User: The target is an archaeal arsenate reductase (glutaredoxin): MATLYHNPRCSKSRQGLELCNDSKVKVEVVHYLKTNLTKSELEGIISRLDGCVSSLIRNGDDAFKQSQYSTLDLTDENNVLTILIKLPQVMQRPLLDDGKRVIIGRPPQDFNEILG

The starting design is a 94-residue minibinder: QSELRRLFRYLLENKERAKRIFREYRERYGSPPSLDNLYIFMRNGELVNVVSLYELVDEYEKENPGVEVFEYDREDFEEVQGDEYVEFVYELMR

Here is the predicted structure of the unmutated complex.
Amino acid sequence: MATLYHNPRCSKSRQGLELCNDSKVKVEVVHYLKTNLTKSELEGIISRLDGCVSSLIRNGDDAFKQSQYSTLDLTDENNVLTILIKLPQVMQRPLLDDGKRVIIGRPPQDFNEILG
Amino acid sequence: QSELRRLFRYLLENKERAKRIFREYRERYGSPPSLDNLYIFMRNGELVNVVSLYELVDEYEKENPGVEVFEYDREDFEEVQGDEYVEFVYELMR
Repeated sequence: MATLYHNPRCSKSRQGLELCNDSKVKVEVVHYLKTNLTKSELEGIISRLDGCVSSLIRNGDDAFKQSQYSTLDLTDENNVLTILIKLPQVMQRPLLDDGKRVIIGRPPQDFNEILG
Repeated sequence: QSELRRLFRYLLENKERAKRIFREYRERYGSPPSLDNLYIFMRNGELVNVVSLYELVDEYEKENPGVEVFEYDREDFEEVQGDEYVEFVYELMR
């Protein structure tokens, strides 16, 4: 069982969902902008992330650039956590989490490390 | 791939509507919409709005029941570089 953190508006997230649906892996889909992730869930994503924590922030997004957080050091996990709690819309997506690691689906084919 | 190419073909085939809607954004916000988080609004197969301001998306959906919202970003645009429709779309963003 894996978890897909999904934004259905986002084209890359839709492509990631298609790969999950075409695979043999059971995937739970979480629409994180509707249900909002808890601090504990975000801490888990950060801790399991395969890559730099700064990759979780879409720093080119206008919502981020116009926020009070735009000057924060994105290599600091506490700053990234704060940003994702207050501005979940700027989280990089899609994310696939198998409980051991989180992969950013950019390109979506990187999900194949979990999906087989 | 095919989704964004279909959008670009639509925009080229509906130039006057596309130009008006992108111009309305430029006039209201002082710049073209961003390629980093472009939101495309479609109703009954027609373009009705564009934004790159997240806080406006839910508001527009509430005011316009039945609208579909699609978000594209720079990685999507990089995948279609070289396509015959790209030049027109970049002119809309200018």

How does it sit?

Advisor: It sets acidic side chains against a basic patch. Binder strand 3 pairs with the target backbone at R9 and S11 through E71. Binder helix 3 meets target R9, helix 4 meets target K12 and R106, and E3 reaches target R14. All structures and binding changes here are computed, not measured.

User: Binder E71 also forms salt bridges with target R58 and R93, E75 with target R106, and D76 with target K12. Is E71F/E75D/D76Q favourable or unfavourable?

Advisor: Strongly unfavourable in the prediction, with no reliable pose. Two negative charges go and a third sits on a shorter side chain, so no single substitution can be blamed.

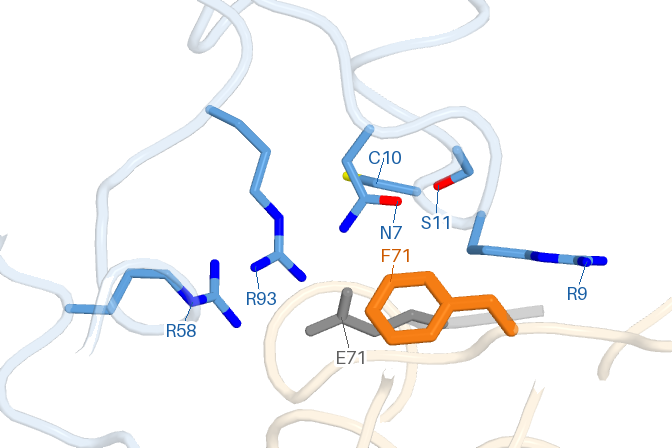
E71F near target R9, R58 and R93, with the old side chain gray, the new one orange and target residues blue. The close-ups each come from a single predicted structure, whose polar contacts are dashed; the text counts only contacts that most of the models share.

User: Binder D36 hydrogen-bonds to target R58 through the backbone, N37 rests on target D61, and E75 pairs with target R106. What would D36N/N37H/E75V do?

Advisor: Binding would probably weaken greatly, and the model cannot place this mutant confidently. Removing two acids facing a basic surface may be why.

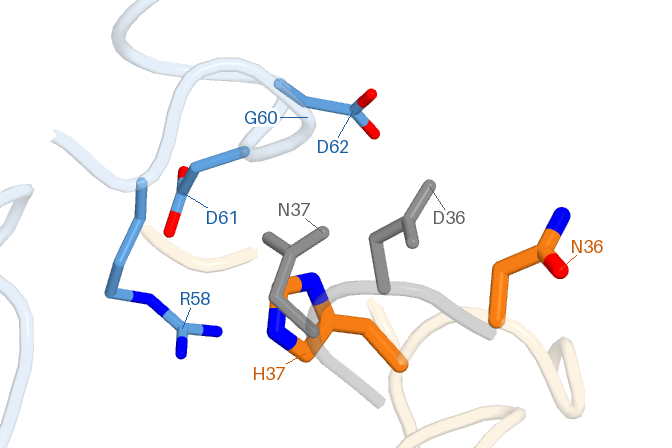
N37H and D36N beside target R58, G60 and D61.

User: Binder E79 forms a salt bridge with target K12. How does E79W bind compared with the current lead, still the starting design?

Advisor: More weakly, by prediction. W79 finds no lasting contact; a bulky aromatic ring may be poorly suited to this polar spot.

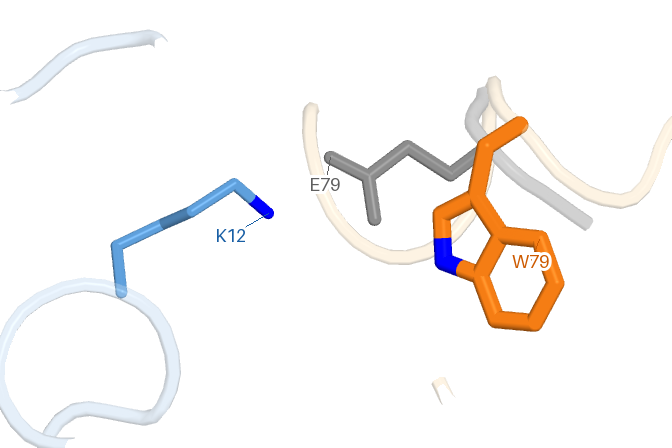
E79W with target K12.

User: Binder N37 lies against target D61. Where does N37K land?

Advisor: Below the current lead in predicted binding. K37 pairs with D61 but approaches the positive target R58, while binder D36 loses its contacts and E71 its backbone bond to target S11. Repulsion may outweigh the new pair.

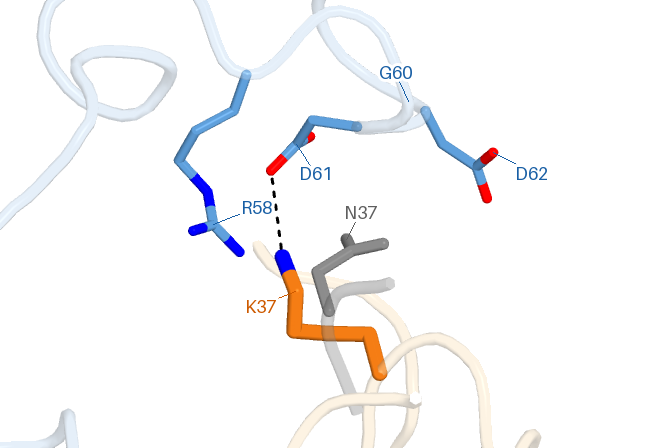
N37K among target R58, G60 and D61.

User: Binder V69, in strand 3, leans on target R9. Is V69P favourable?

Advisor: It is predicted to be very unfavourable, leaving no dependable pose. Proline lacks a backbone NH and restricts the chain, so it may distort the strand that pairs with the target.

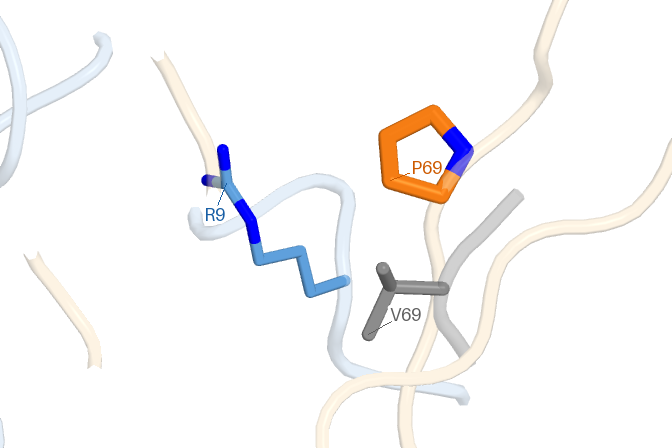
V69P next to target R9.

User: Binder E75 both touches and pairs with target R106. Suppose it became lysine, E75K?

Advisor: Binding would likely fall sharply. K75 holds no stable contact, though binder N37 gains a hydrogen bond to target D61. The charge reversal probably turns attraction to R106 into repulsion.

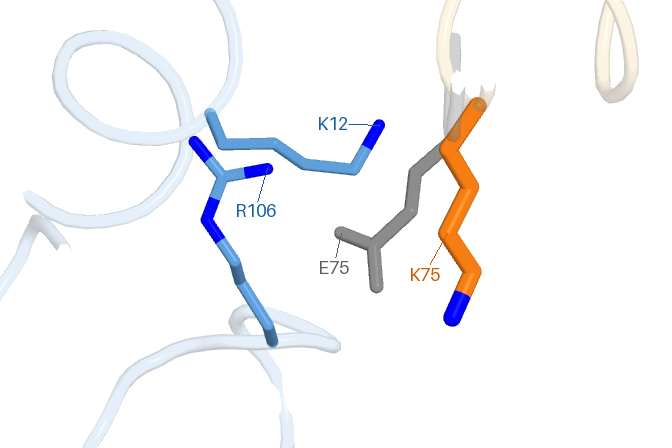
E75K with target K12 and R106.

User: Binder E71 bridges to target R58 and R93 and sits near the acidic target D61. How does E71Q compare?

Advisor: It is predicted to bind more tightly and becomes the current lead. Q71 keeps the backbone pairing and hydrogen-bonds to R93, and binder N37 gains a hydrogen bond to D61. A neutral amide may fit this crowd of charges better, despite the lost salt bridges.

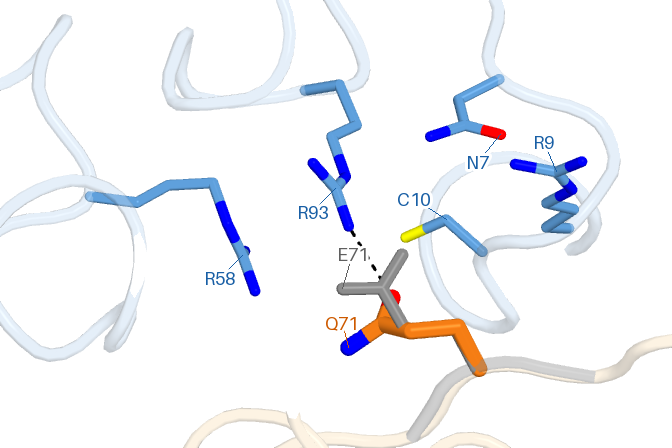
E71Q among target R9, R58 and R93.

User: In the binder, L53 grazes target D62 and Q66, V69 touches target R9, and E79 pairs with target K12. Where does L53I/V69Y/E79R land?

Advisor: Far below the current lead in the prediction, without a trustworthy pose. Tyrosine could crowd R9 and arginine could repel K12, but neither effect is isolated.

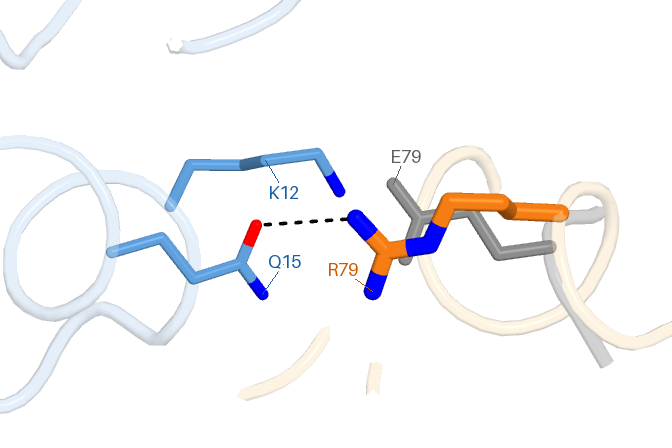
E79R with target K12 and Q15.

User: In binder helix 3, Y54 rests on target Q89 and V57 on target R9. Is Y54Q/V57A favourable?

Advisor: Favourable, as computed, and both substitutions join the current lead. The smaller residues only brush the target, but binder L53 now meets target A63 and Q71 meets target C10. Less bulk may let the binder settle closer, though the credit cannot be divided.

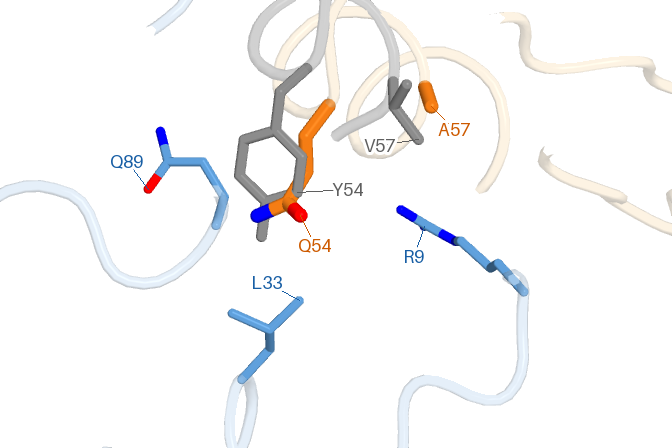
Y54Q and V57A near target R9, L33 and Q89.

User: Binder D58 forms a salt bridge with target R9. What would happen with D58M?

Advisor: Binding would probably weaken a great deal. M58 hardly reaches R9 and cannot offset its charge, suggesting that this salt bridge matters.

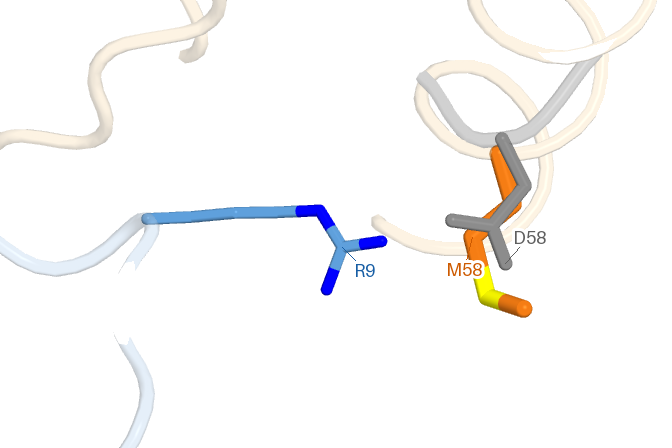
D58M beside target R9.

User: Binder E61 also pairs with target R9, while D76 engages target S11 and K12. How does E61V/D76Q compare?

Advisor: It is expected to bind much more weakly, and no convincing pose emerges. Each substitution removes a salt bridge, so either or both could be responsible.

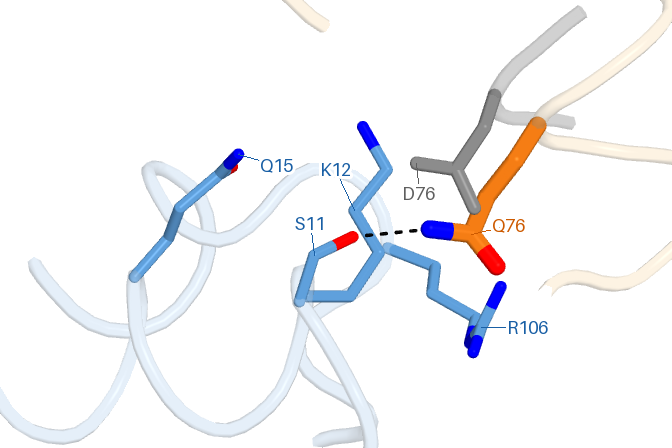
D76Q with target S11, K12 and R106.

User: Where does E79N land, given binder E79's salt bridge to target K12?

Advisor: On par in predicted binding, and the current lead stays. N79 has no persistent contact, while binder N37 replaces D36 in bonding to target R58. The bridge seems dispensable, so its loss alone probably does not explain E79W.

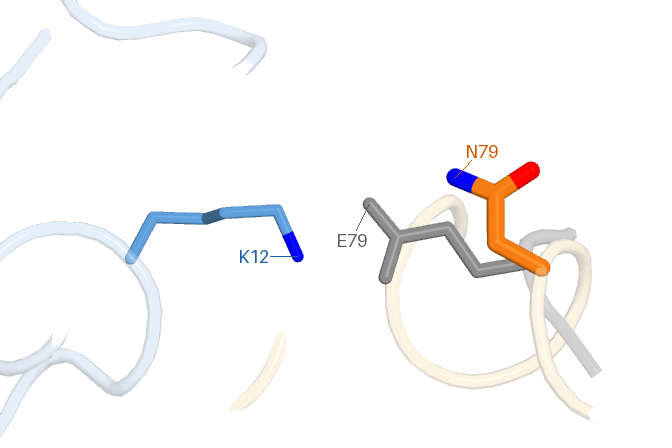
E79N with target K12.

User: Binder S34 skims target D62, Q54 skims target R9, L33 and Q89, and Y72 lies on target S11. Is S34A/Q54E/Y72Q favourable?

Advisor: Very unfavourable, by prediction. E54 rests on Q89, but Q72 scarcely meets S11, and binder Q71 loses target C10 and R93. Removing the aromatic ring may loosen the strand, though the other substitutions could contribute.

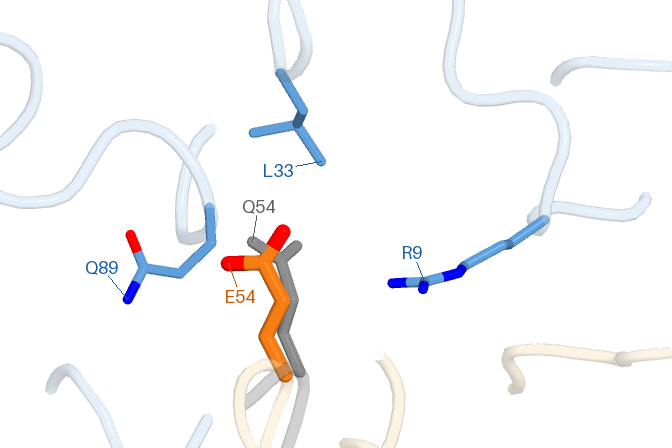
Q54E near target R9, L33 and Q89.

User: Binder Y39 packs against target R9, A57 just reaches it, and E75 pairs with target R106. Suppose Y39F/A57S/E75Q were introduced?

Advisor: Binding would likely drop steeply. S57 hydrogen-bonds to R9, but F39 only grazes it, and Q75 offers R106 a hydrogen bond in place of a salt bridge. That lost charge is a plausible cause, consistent with E75K, but is not isolated here.

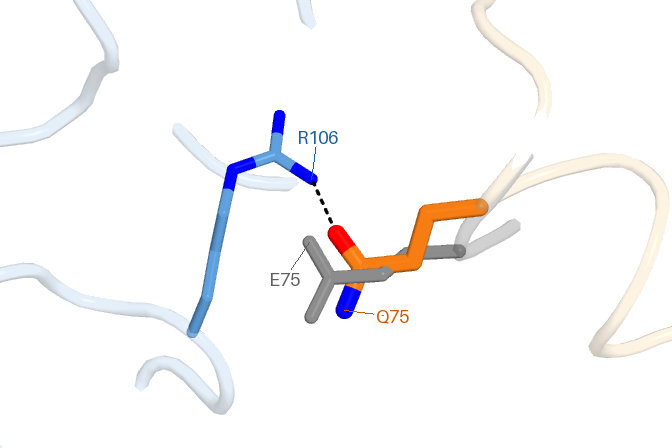
E75Q beside target R106.

User: Binder E3 pairs with target R14, Q54 lightly touches target Q89, and D58 pairs with target R9. How does E3Y/Q54V/D58G compare?

Advisor: Its predicted binding is far weaker, and its placement is uncertain. Two salt bridges go, and glycine may destabilise helix 3. Judging by D58M, losing D58 could be enough.

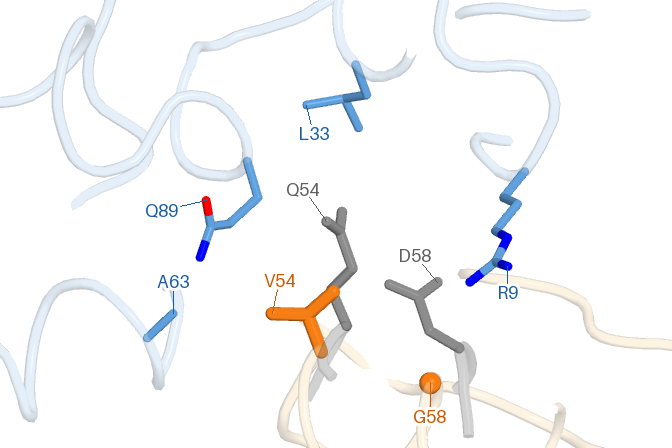
Q54V and D58G near target R9, L33 and Q89.

User: Binder L53 sits against target D62 and A63, while binder K62 has no regular partner. Where does L53F/K62R land?

Advisor: About level in the prediction, so neither is kept. F53 touches target D62 and Q66, and R62 still has no partner. The ring seems to trade one contact for another.

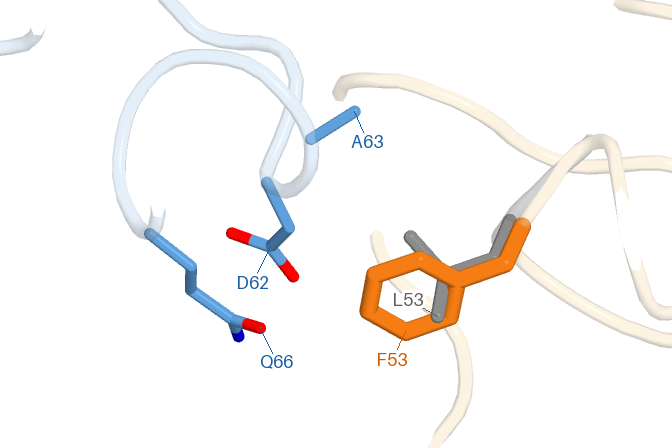
L53F with target D62, A63 and Q66.

User: Binder Q71 touches target R9 and C10 and hydrogen-bonds to target R93. Is the reversion Q71E favourable?

Advisor: Unfavourable, as modelled, although E71 keeps the backbone pairing and regains salt bridges to target R58 and R93. The contacts do not explain this; perhaps stripping water from the carboxylate costs more than the bridges repay.

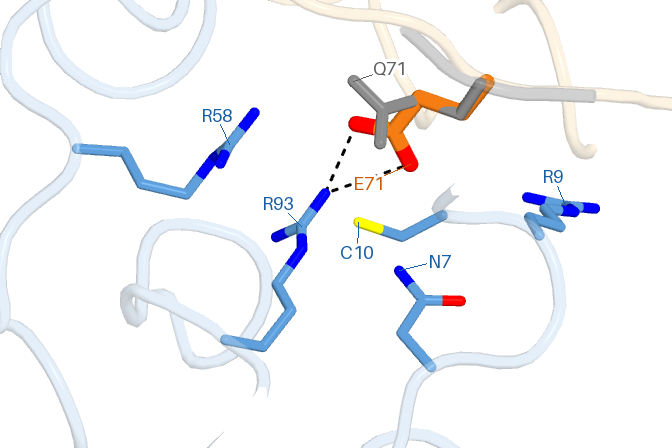
Q71E among target R9, C10, R58 and R93.

User: Binder N37 hydrogen-bonds to target D61, F70 brushes target R9 and R14, and E79 pairs with target K12. What would N37D/F70L/E79D do?

Advisor: Binding would likely improve, and all three enter the current lead. D37 bridges to target R58 and R93 despite nearby D61, L70 remains peripheral, and D79 keeps the K12 bridge. The new bridges are a plausible cause, in line with N37K, though the substitutions came together.

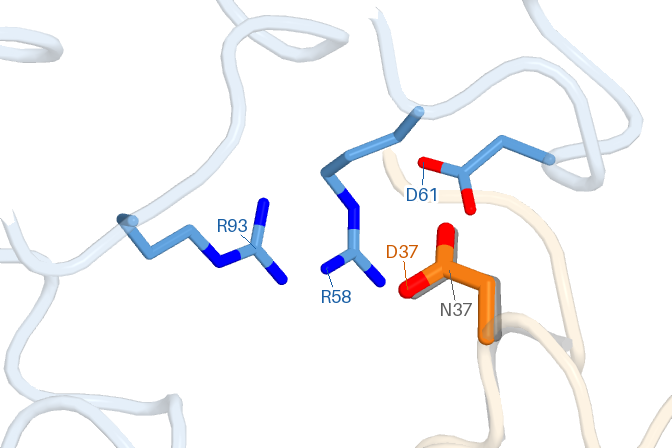
N37D among target R58, D61 and R93.

User: Binder Y39 now only grazes target R9, and D73 bridges to target R58 and R106. How does Y39W/D73H compare?

Advisor: It is predicted to bind far more weakly, with no credible pose. Histidine gives up a charge shared by two arginines, and tryptophan may crowd R9; either could be the cause.

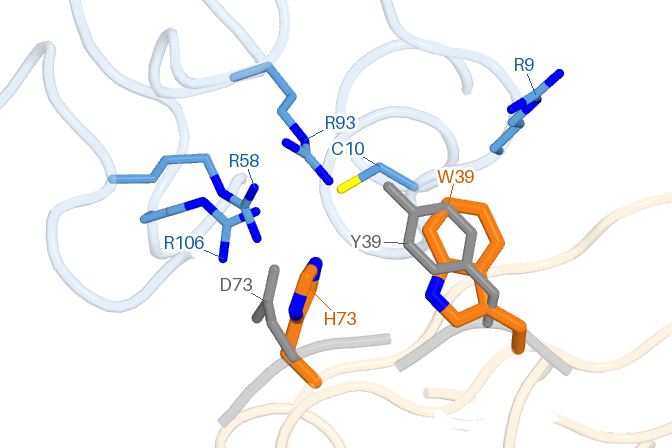
D73H and Y39W near target R9, R58 and R106.

User: Which design is best overall?

Advisor: The one carrying N37D/Y54Q/V57A/F70L/E71Q/E79D, which has a confidently modelled interface and far better predicted binding than the start: QSELRRLFRYLLENKERAKRIFREYRERYGSPPSLDDLYIFMRNGELVNVVSLQELADEYEKENPGVEVLQYDREDFEDVQGDEYVEFVYELMR

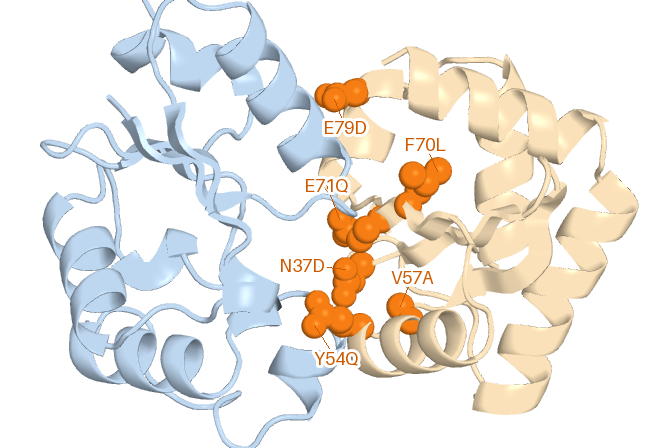
The final complex, with the target pale blue, the binder pale orange and side chains that differ from the start as orange spheres.

User: What does this target want from a binder?

Advisor: The predictions favour a strand paired with the target backbone at R9 and S11, surrounded by acids. Binder D58 and E61 hold target R9, D73 and E75 hold target R106, D76 meets target K12, and D37 meets target R58 and R93. Single substitutions support D58 and E75; evidence for the other acids comes from combined changes.

Binder position 71 does better with neutral glutamine than with glutamate, so more salt bridges are not always better. Smaller side chains at 54 and 57 are favoured as a pair, V69 and Y72 supply packing, and position 79 can do without its charge. The predictions argue against lysine at 37 or 75, proline at 69, tryptophan at 79 and removing the acids that hold the target's arginines R9 and R106.